Substitutions in a minibinder against a Pseudomonas UspA domain-containing protein

Target, a UspA domain-containing protein from Pseudomonas: MTAVQRVLLPDTNQSPAHVTKGIQIANDLCKASGLTEVIFLIPTKDSLTSGSLHQALGETILSAMMKGQPVKLPCGAQMRCETKRTLKWVSTPSVLIAVFAGQSMMDKIDSLQNLAAVVAVPWTPDAIESWVKTWSPQVLGQPTKLGKAAKAALHPS

Starting minibinder: QNIAEDFINLRFVVEMLAENIGSEKVWEELSEFFDKYEEIFEKMIDEGASDEEIRKAYLEFLKELEKLKKKFRKEFEEFEKKIKNQ

Predicted starting complex, target first:
């Protein structure tokens, strides 16, 4: 039985780039683990109209996600968009990216099965403090030390 | 503006687009293009280039990326049309 890998992106800068970093981490996890499914979880469909997601992903990718079309990541995995309301169950081992995450979203994620990894991209630094205390996730996205360790783990010699 | 971070993020999004287009030629030429500029930026940083020099090189990179996108305009437009028609 494989434990869920839990990752925190602790970036206190609410720049558009932090969402792209979350997707990059999910892509690297899929590449390292042979996983083919990624869930891009947002609070509501209205989150897709935000300017920050448009800046992070561009209009073409964002438009595909708004229409419910899966998007291929560079590793070949498929990413689908779900909301807290629409995500009911996970049938295939998946990596989940919790975007604009708050505590209620993380509570739902903890109730799901078949998640191989969760990448939390919280709305604010304190938004998911209870989840962080409960699970002690791996902290990534710091520019130098942790990023190097994660890349080395994903590219064993 | 963090140019190194901007470059990495832009590369990821463009490679994602190339993967969805599904053309090996588009993928290969974009990957080679990004590899070339990654080497250029790494060399500039190693040699102590100023922020202004790096910013100027980044603008040139963006111009060259647009030329490459124009080369594959048909493939990019076909993908965009596919999305809009669904």
């Amino acid at each position: 039985m494989t434990a869920v890998q839990r990752v925190l992106l602790p970036d206190t800068n609410q720049s558009p780039a932090h969402v792209t970093k979350g997707i990059q981490i999910a892509n690297d996890l899929c590449k390292a683990s042979g996983l083919t499914e990624v869930i891009f979880l947002i609070p509501t469909k209205d989150s897709l109209t935000s300017g920050s997601l448009h800046q992070a992903l561009g209009e073409t990718i964002l438009s595909a996600m708004m229409k419910g079309q899966p998007v291929k990541l560079p590793c070949g995995a498929q990413m689908r968009c779900e909301t807290k309301r629409t995500l009911k169950w996970v049938s295939t081992p998946s990596v989940l990216i919790a975007v604009f995450a708050g505590q209620s979203m993380m509570d739902k994620i903890d109730s799901l099965q078949n998640l191989a990894a969760v990448v939390a991209v919280p709305w604010t630094p304190d938004a998911i403090e209870s989840w962080v205390k409960t699970w002690s996730p791996q902290v990534l996205g710091q520019p130098t030390k942790l990023g190097k360790a994660a890349k080395a783990a994903l590219h064993p010699s | 503006q963090n140019i190194a971070e901007d470059f990495i993020n832009l590369r990821f999004v463009v490679e994602m687009l190339a993967e969805n287009i599904g053309s090996e030629k588009v993928w290969e030429e974009l990957s080679e293009f990004f590899d070339k500029y990654e080497e250029i930026f790494e060399k500039m940083i190693d040699e102590g280039a100023s922020d202004e020099e790096i910013r100027k090189a980044y603008l040139e990179f963006l111009k060259e990326l647009e030329k490459l996108k124009k080369k594959f305009r048909k493939e990019f437009e076909e993908f965009e049309k596919k999305i809009k028609n669904q």

Nothing was tested at the bench, so every structure and every effect on binding below is a computed prediction.

Relative to the starting design, which served as the baseline, N9Y with M16F made the predicted interaction much weaker. In the binder's first helix, N9 had touched target T20 and hydrogen-bonded to Q24, while M16 had nestled among target I61, V71, L73 and P74. The variant had no reliable placement on the target. Either aromatic ring may have been too bulky for its site.

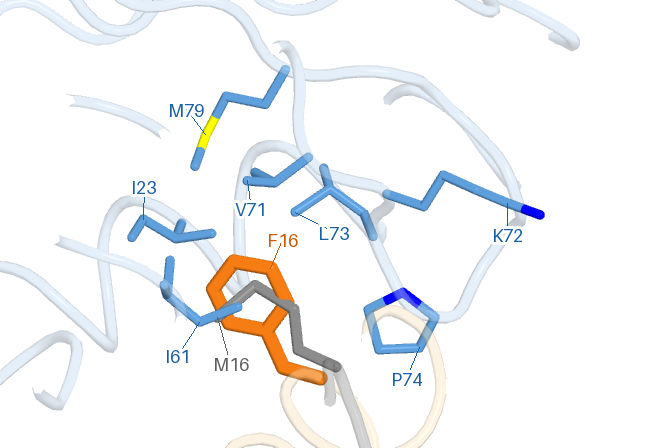
M16F near target I61, V71, L73 and P74, with the old side chain gray, the new one orange and target residues blue. In every panel, a dashed line is a polar contact in that particular model; the discussion ignores those that don't recur across predictions.

E15D and Q86N, when placed in the baseline, left modelled binding about where it was, and were not kept. Each shortened a side chain by one carbon. Although the binder shifted, D15 still met target P74 and the terminal N86 still met target Q69, suggesting some latitude in length at both sites.

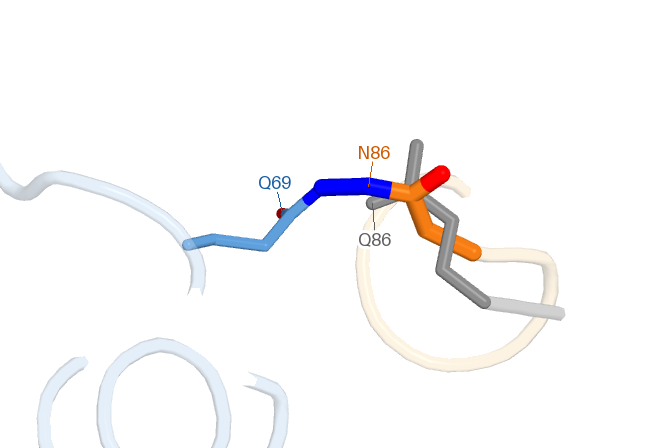
Q86N beside target Q69.

Checked in silico, I8L with F12W looked like a large downgrade. Binder I8 had only grazed target Q24, but F12 had lain against I23, Q24, N27 and P74. No dependable complex emerged. Tryptophan may have outgrown the space that phenylalanine filled, though the leucine could also have contributed.

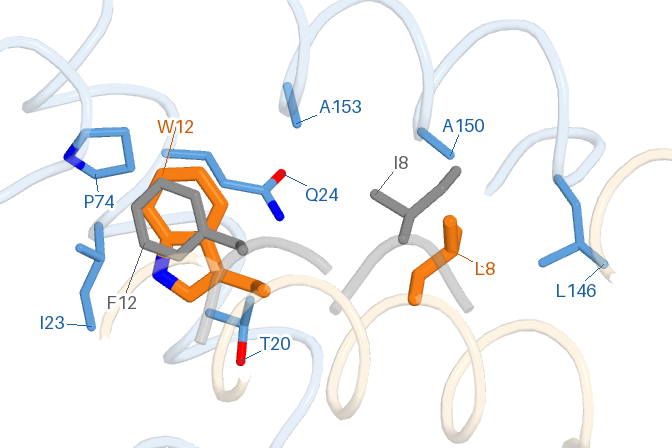
F12W and I8L near target T20, I23, Q24 and P74.

Once I8E and N20Q were in the sequence, predicted affinity was lower. Binder E8 still brushed target Q24, and Q20 retained the contacts of N20 with target V71 and K72, including a hydrogen bond to the K72 backbone. However, the binder moved, and its I83 left target S63 and A64. Perhaps the longer amide could preserve its bond only by displacing the binder.

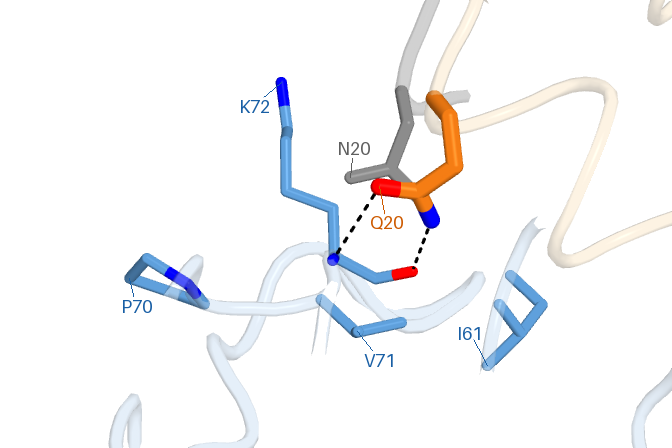
N20Q near target I61, V71 and K72.

The set I8V, N9D, D46N and I83V was computed to be favorable for binding and became the baseline. Binder D9 kept its contact with target T20 and its hydrogen bond to Q24, and its negative charge added a salt bridge to K21. In the third helix, the smaller V83 reached target T60 as well as S63 and A64. Binder F79 gained target I61, while binder L17 lost T60. V8 remained peripheral, and N46 made no lasting contact. The salt bridge and the valine's fit were plausible causes, but neither was tested alone.

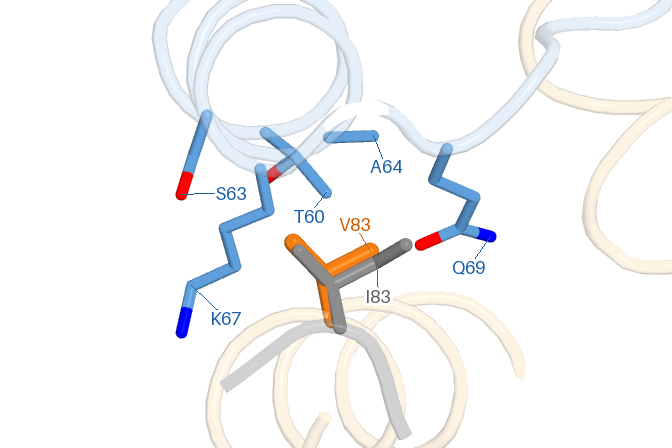
I83V near target T60, S63 and A64.

Against this baseline, the variant with F12Q and N20Y lost heavily on predicted affinity, and could not be placed with any certainty. Glutamine removed the ring that had covered target I23 and P74. Tyrosine put a large ring where a small amide had bonded to the backbone of target K72. Either change could have undone the fit.

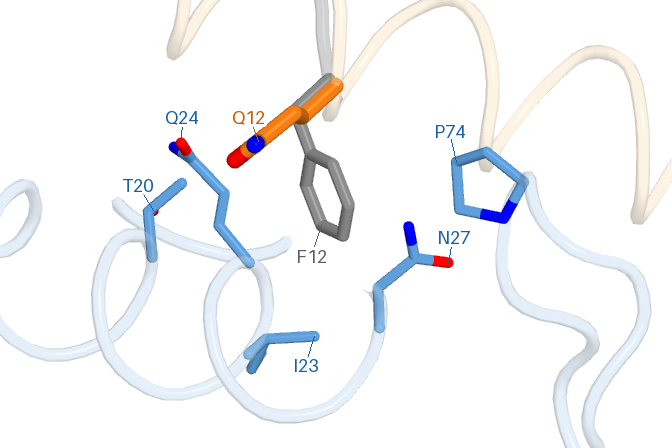
F12Q near target I23, Q24, N27 and P74, with the variant laid onto the earlier design's pose.

Relative to the baseline, M16E with K84Y made the modelled interaction far weaker, leaving the binding arrangement unresolved. Binder K84 had merely skimmed target K67, whereas M16 had occupied the nonpolar patch of target I61, V71, L73 and P74. Burying a carboxylate there would cost its hydration with little in return, so M16E was the likelier cause.

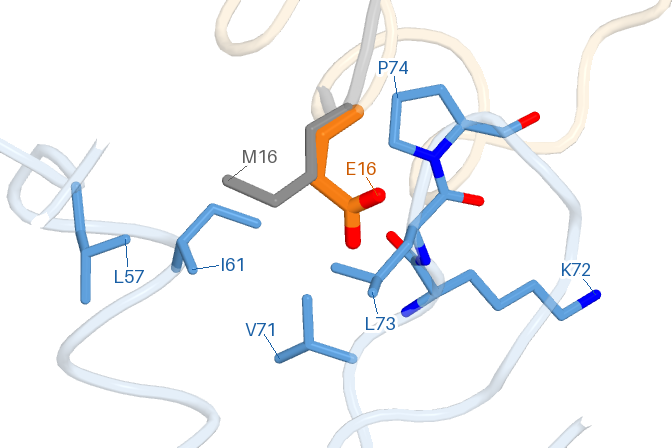
M16E near target I61, V71, L73 and P74, with the variant laid onto the earlier design's pose.

D6Q and F41L, when placed in the baseline, shifted predicted binding favorably, and both were carried forward. Neither position, in the binder's first and second helices respectively, had a persistent target contact before or after. The contacts therefore did not explain the gain.

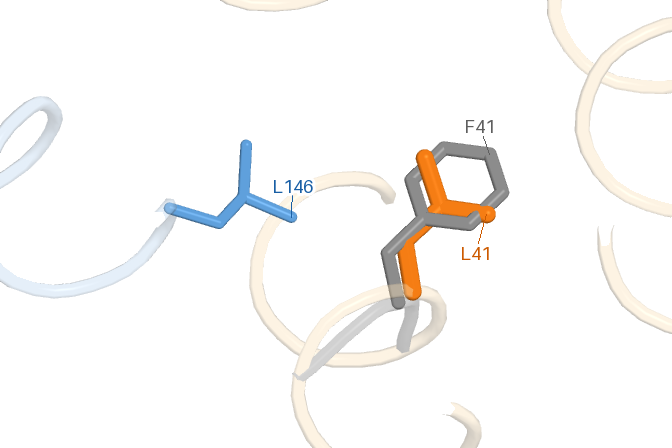
F41L and target L146, with the old binder laid onto the new pose.

Checked in silico, Q1I, V13L, E19Q and F79P together looked like a severe downgrade, with no trustworthy bound structure. Binder Q1 and V13 had made only glancing contacts, E19 had rested on target K72, and F79 had covered target T60 and I61. Proline removed that ring and, lacking a backbone NH, could have disrupted the third helix. It was a natural suspect, though an unproven one.

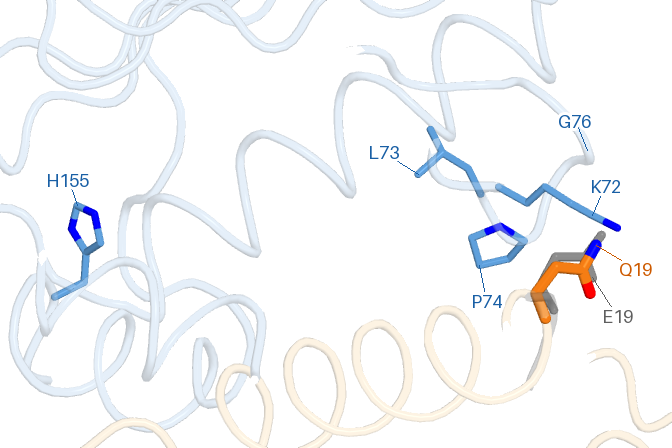
E19Q near target K72, L73 and P74.

Once R11K, F12N, N20L and Q86H were in the sequence, computed affinity was much lower, and no clear docking remained. Binder R11 had made no regular contact, and Q86 had hydrogen-bonded to target Q69. Asparagine at 12 gave up the aromatic surface against target I23 and P74, while leucine at 20 had no side-chain group to bond with the target K72 backbone. These losses probably mattered most.

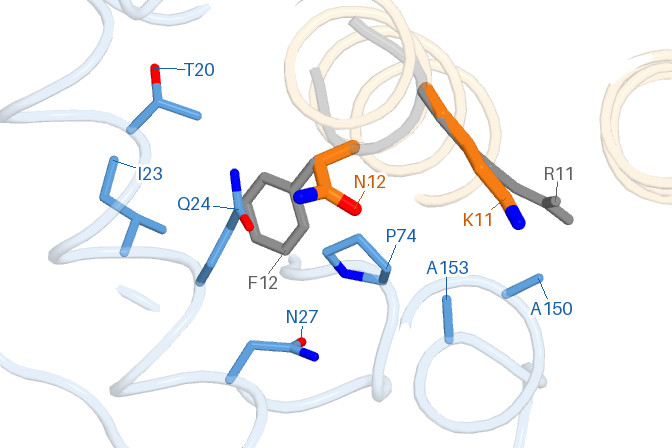
F12N and R11K near target I23, Q24, N27 and P74, with the variant laid onto the earlier design's pose.

The pair E38D and Q86D had essentially no predicted effect on binding and was not adopted. Shortening binder E38 removed only faint contacts with target G147 and A150. D86 still touched and hydrogen-bonded to target Q69, so the binder's terminus seemed to accept an acid as readily as an amide.

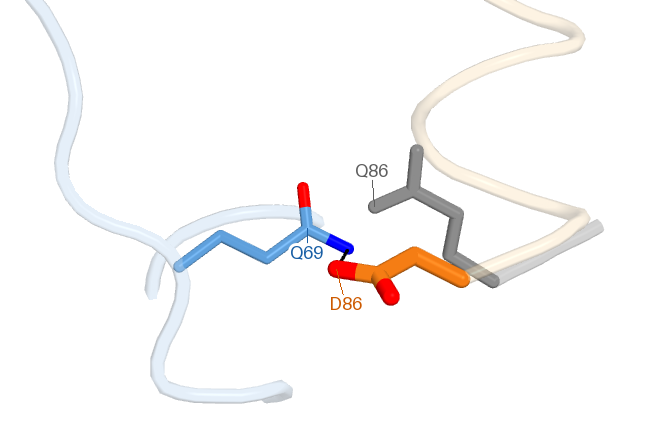
Q86D beside target Q69, with the old binder laid onto the new pose.

Against the baseline, the variant with F79N and V83A lost badly on modelled affinity. Binder F79 had covered target T60 and I61, and V83 had sat against T60, S63 and A64, with a backbone hydrogen bond to K67. Neither smaller replacement held a contact. The binder shifted, its E80 leaving target T60 and its Q86 losing the bond to Q69. The third helix apparently needed enough nonpolar bulk to reach the target.

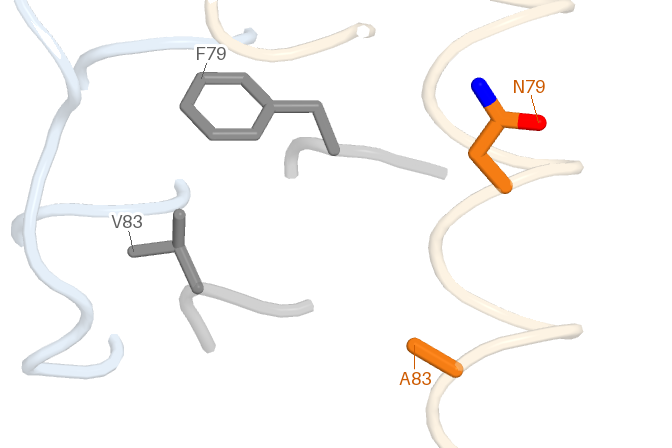
V83A and F79N, with the old binder laid onto the new pose and no target residue close enough to be drawn.

Relative to the baseline, V8E, S23N, E47S and V83I made the predicted interaction weaker. Binder E8 stayed at the fringe, and positions 23 and 47 stayed out of steady contact. Isoleucine at 83 kept target S63 and A64 but lost T60 and the backbone bond to K67. Binder L17 and F79 both lost target I61, despite new contacts from binder M16 to V71 and E80 to T60. This fitted a preference for valine at 83, without isolating it.

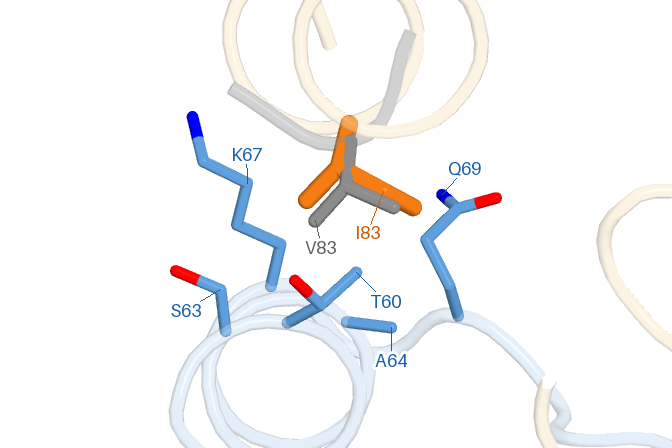
V83I near target T60, S63, A64 and K67.

E15D and N20Q, when placed in the baseline, shifted computed binding very unfavorably. Binder D15 kept target P74, and Q20 kept V71 and the K72 backbone bond. Yet positions 20 and 79 both lost target I61, while binder L17 and E80 made new contacts with T60. Since E15D had been tolerated in an earlier background and N20Q had already accompanied a decline, the extra length at 20 was the more probable cause.

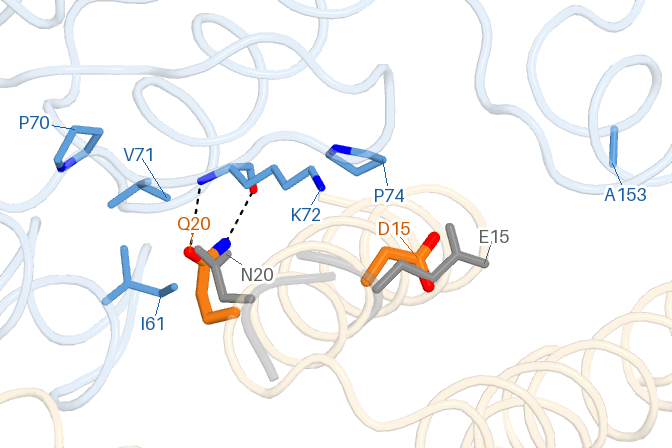
N20Q and E15D near target I61, V71, K72 and P74.

Checked in silico, E5Q with F7L looked like a downgrade. In the baseline, binder E5 had leaned on target P143 and F7 on target L146. Q5 only brushed target K21, and the smaller L7 no longer held L146. The start of the first helix thus seemed to contribute through this part of the target.

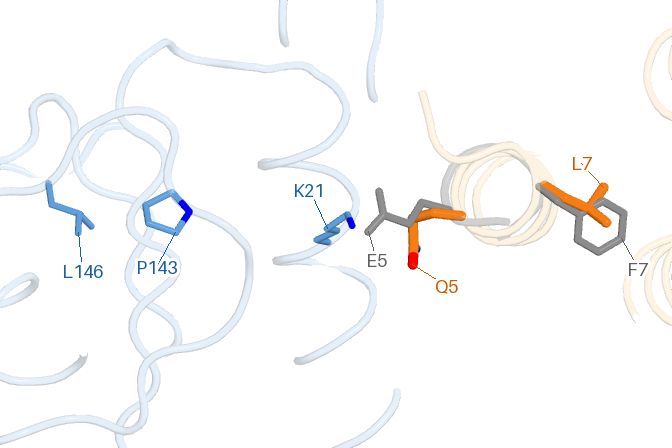
E5Q and F7L near target K21, P143 and L146.

Once A4P and F79Y were in the sequence, predicted affinity was higher, and this variant became the baseline. Binder A4 had scarcely reached target L146, whereas P4 settled against it. Proline offers more nonpolar surface and is usually tolerated in a helix's first turn. Y79 kept a ring on target T60 but lost I61. Binder M16 gained target V71, and Q86 lost its hydrogen bond to target Q69. The closer contact with L146 may have helped, but the two substitutions were not separated.

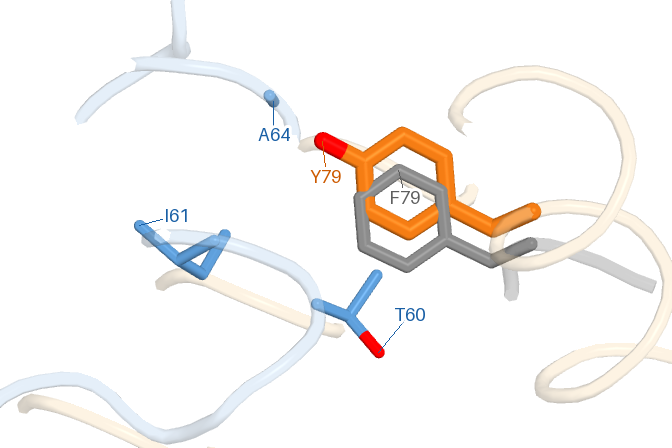
F79Y near target T60, I61 and A64.

The pair E19M and S23D was computed to have no appreciable effect on binding, so the baseline stood. Binder M19 lay along target K72, L73 and P74 just as E19 had, suggesting that the side chain's length mattered more than its charge. Position 23, in a binder loop, still made no sustained contact.

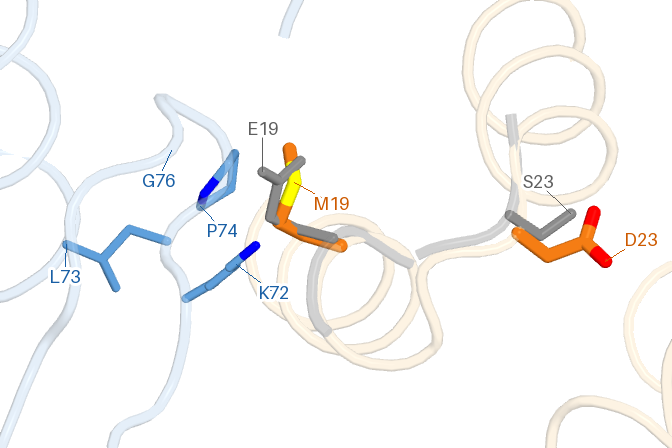
E19M and S23D near target K72, L73, P74 and G76.

The best design overall carried A4P, D6Q, I8V, N9D, F41L, D46N, F79Y and I83V. It was predicted to bind far better than the start, with a confidently modelled interface.

Final minibinder: QNIPEQFVDLRFVVEMLAENIGSEKVWEELSEFFDKYEEILEKMINEGASDEEIRKAYLEFLKELEKLKKKFRKEFEEYEKKVKNQ

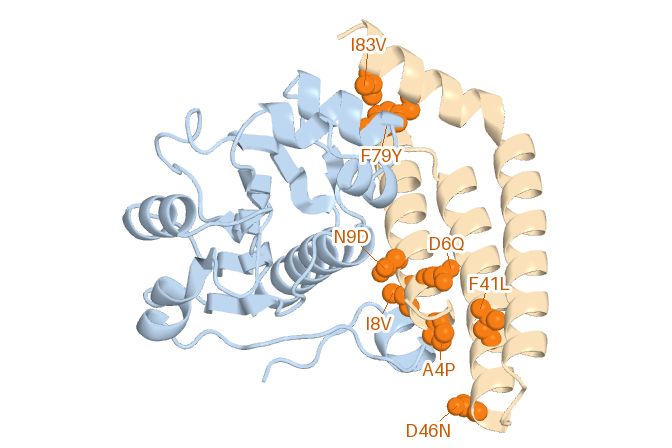
The whole final complex, with the target pale blue, the binder pale orange and side chains that differ from the start as orange spheres.

Although substitutions always came in groups, the predictions favored a consistent core on the binder's first helix: phenylalanine at 12 against target I23, Q24, N27 and P74; flexible, nonpolar methionine at 16 among target I61, V71, L73 and P74; and a short amide, asparagine, at 20 to bond with the target K72 backbone. Around these, they favored aspartate at 9 near target Q24, and proline at 4 toward target L146, with E5 and F7 retained. Binder L17 and W27 added nonpolar contacts with target I61 and P74, respectively, but were never varied.

On the third helix, the predictions favored an aromatic ring at 79 over target T60 and valine at 83 against target S63 and A64. Binder positions 15, 19 and 86 appeared more forgiving. The changes to avoid, judging by the variants predicted to bind worse, were a larger or polar residue at 12, a ring or charge at 16, a longer or nonpolar side chain at 20, glutamate at 8, tyrosine at 9, proline at 79, and small side chains at 79 and 83 together.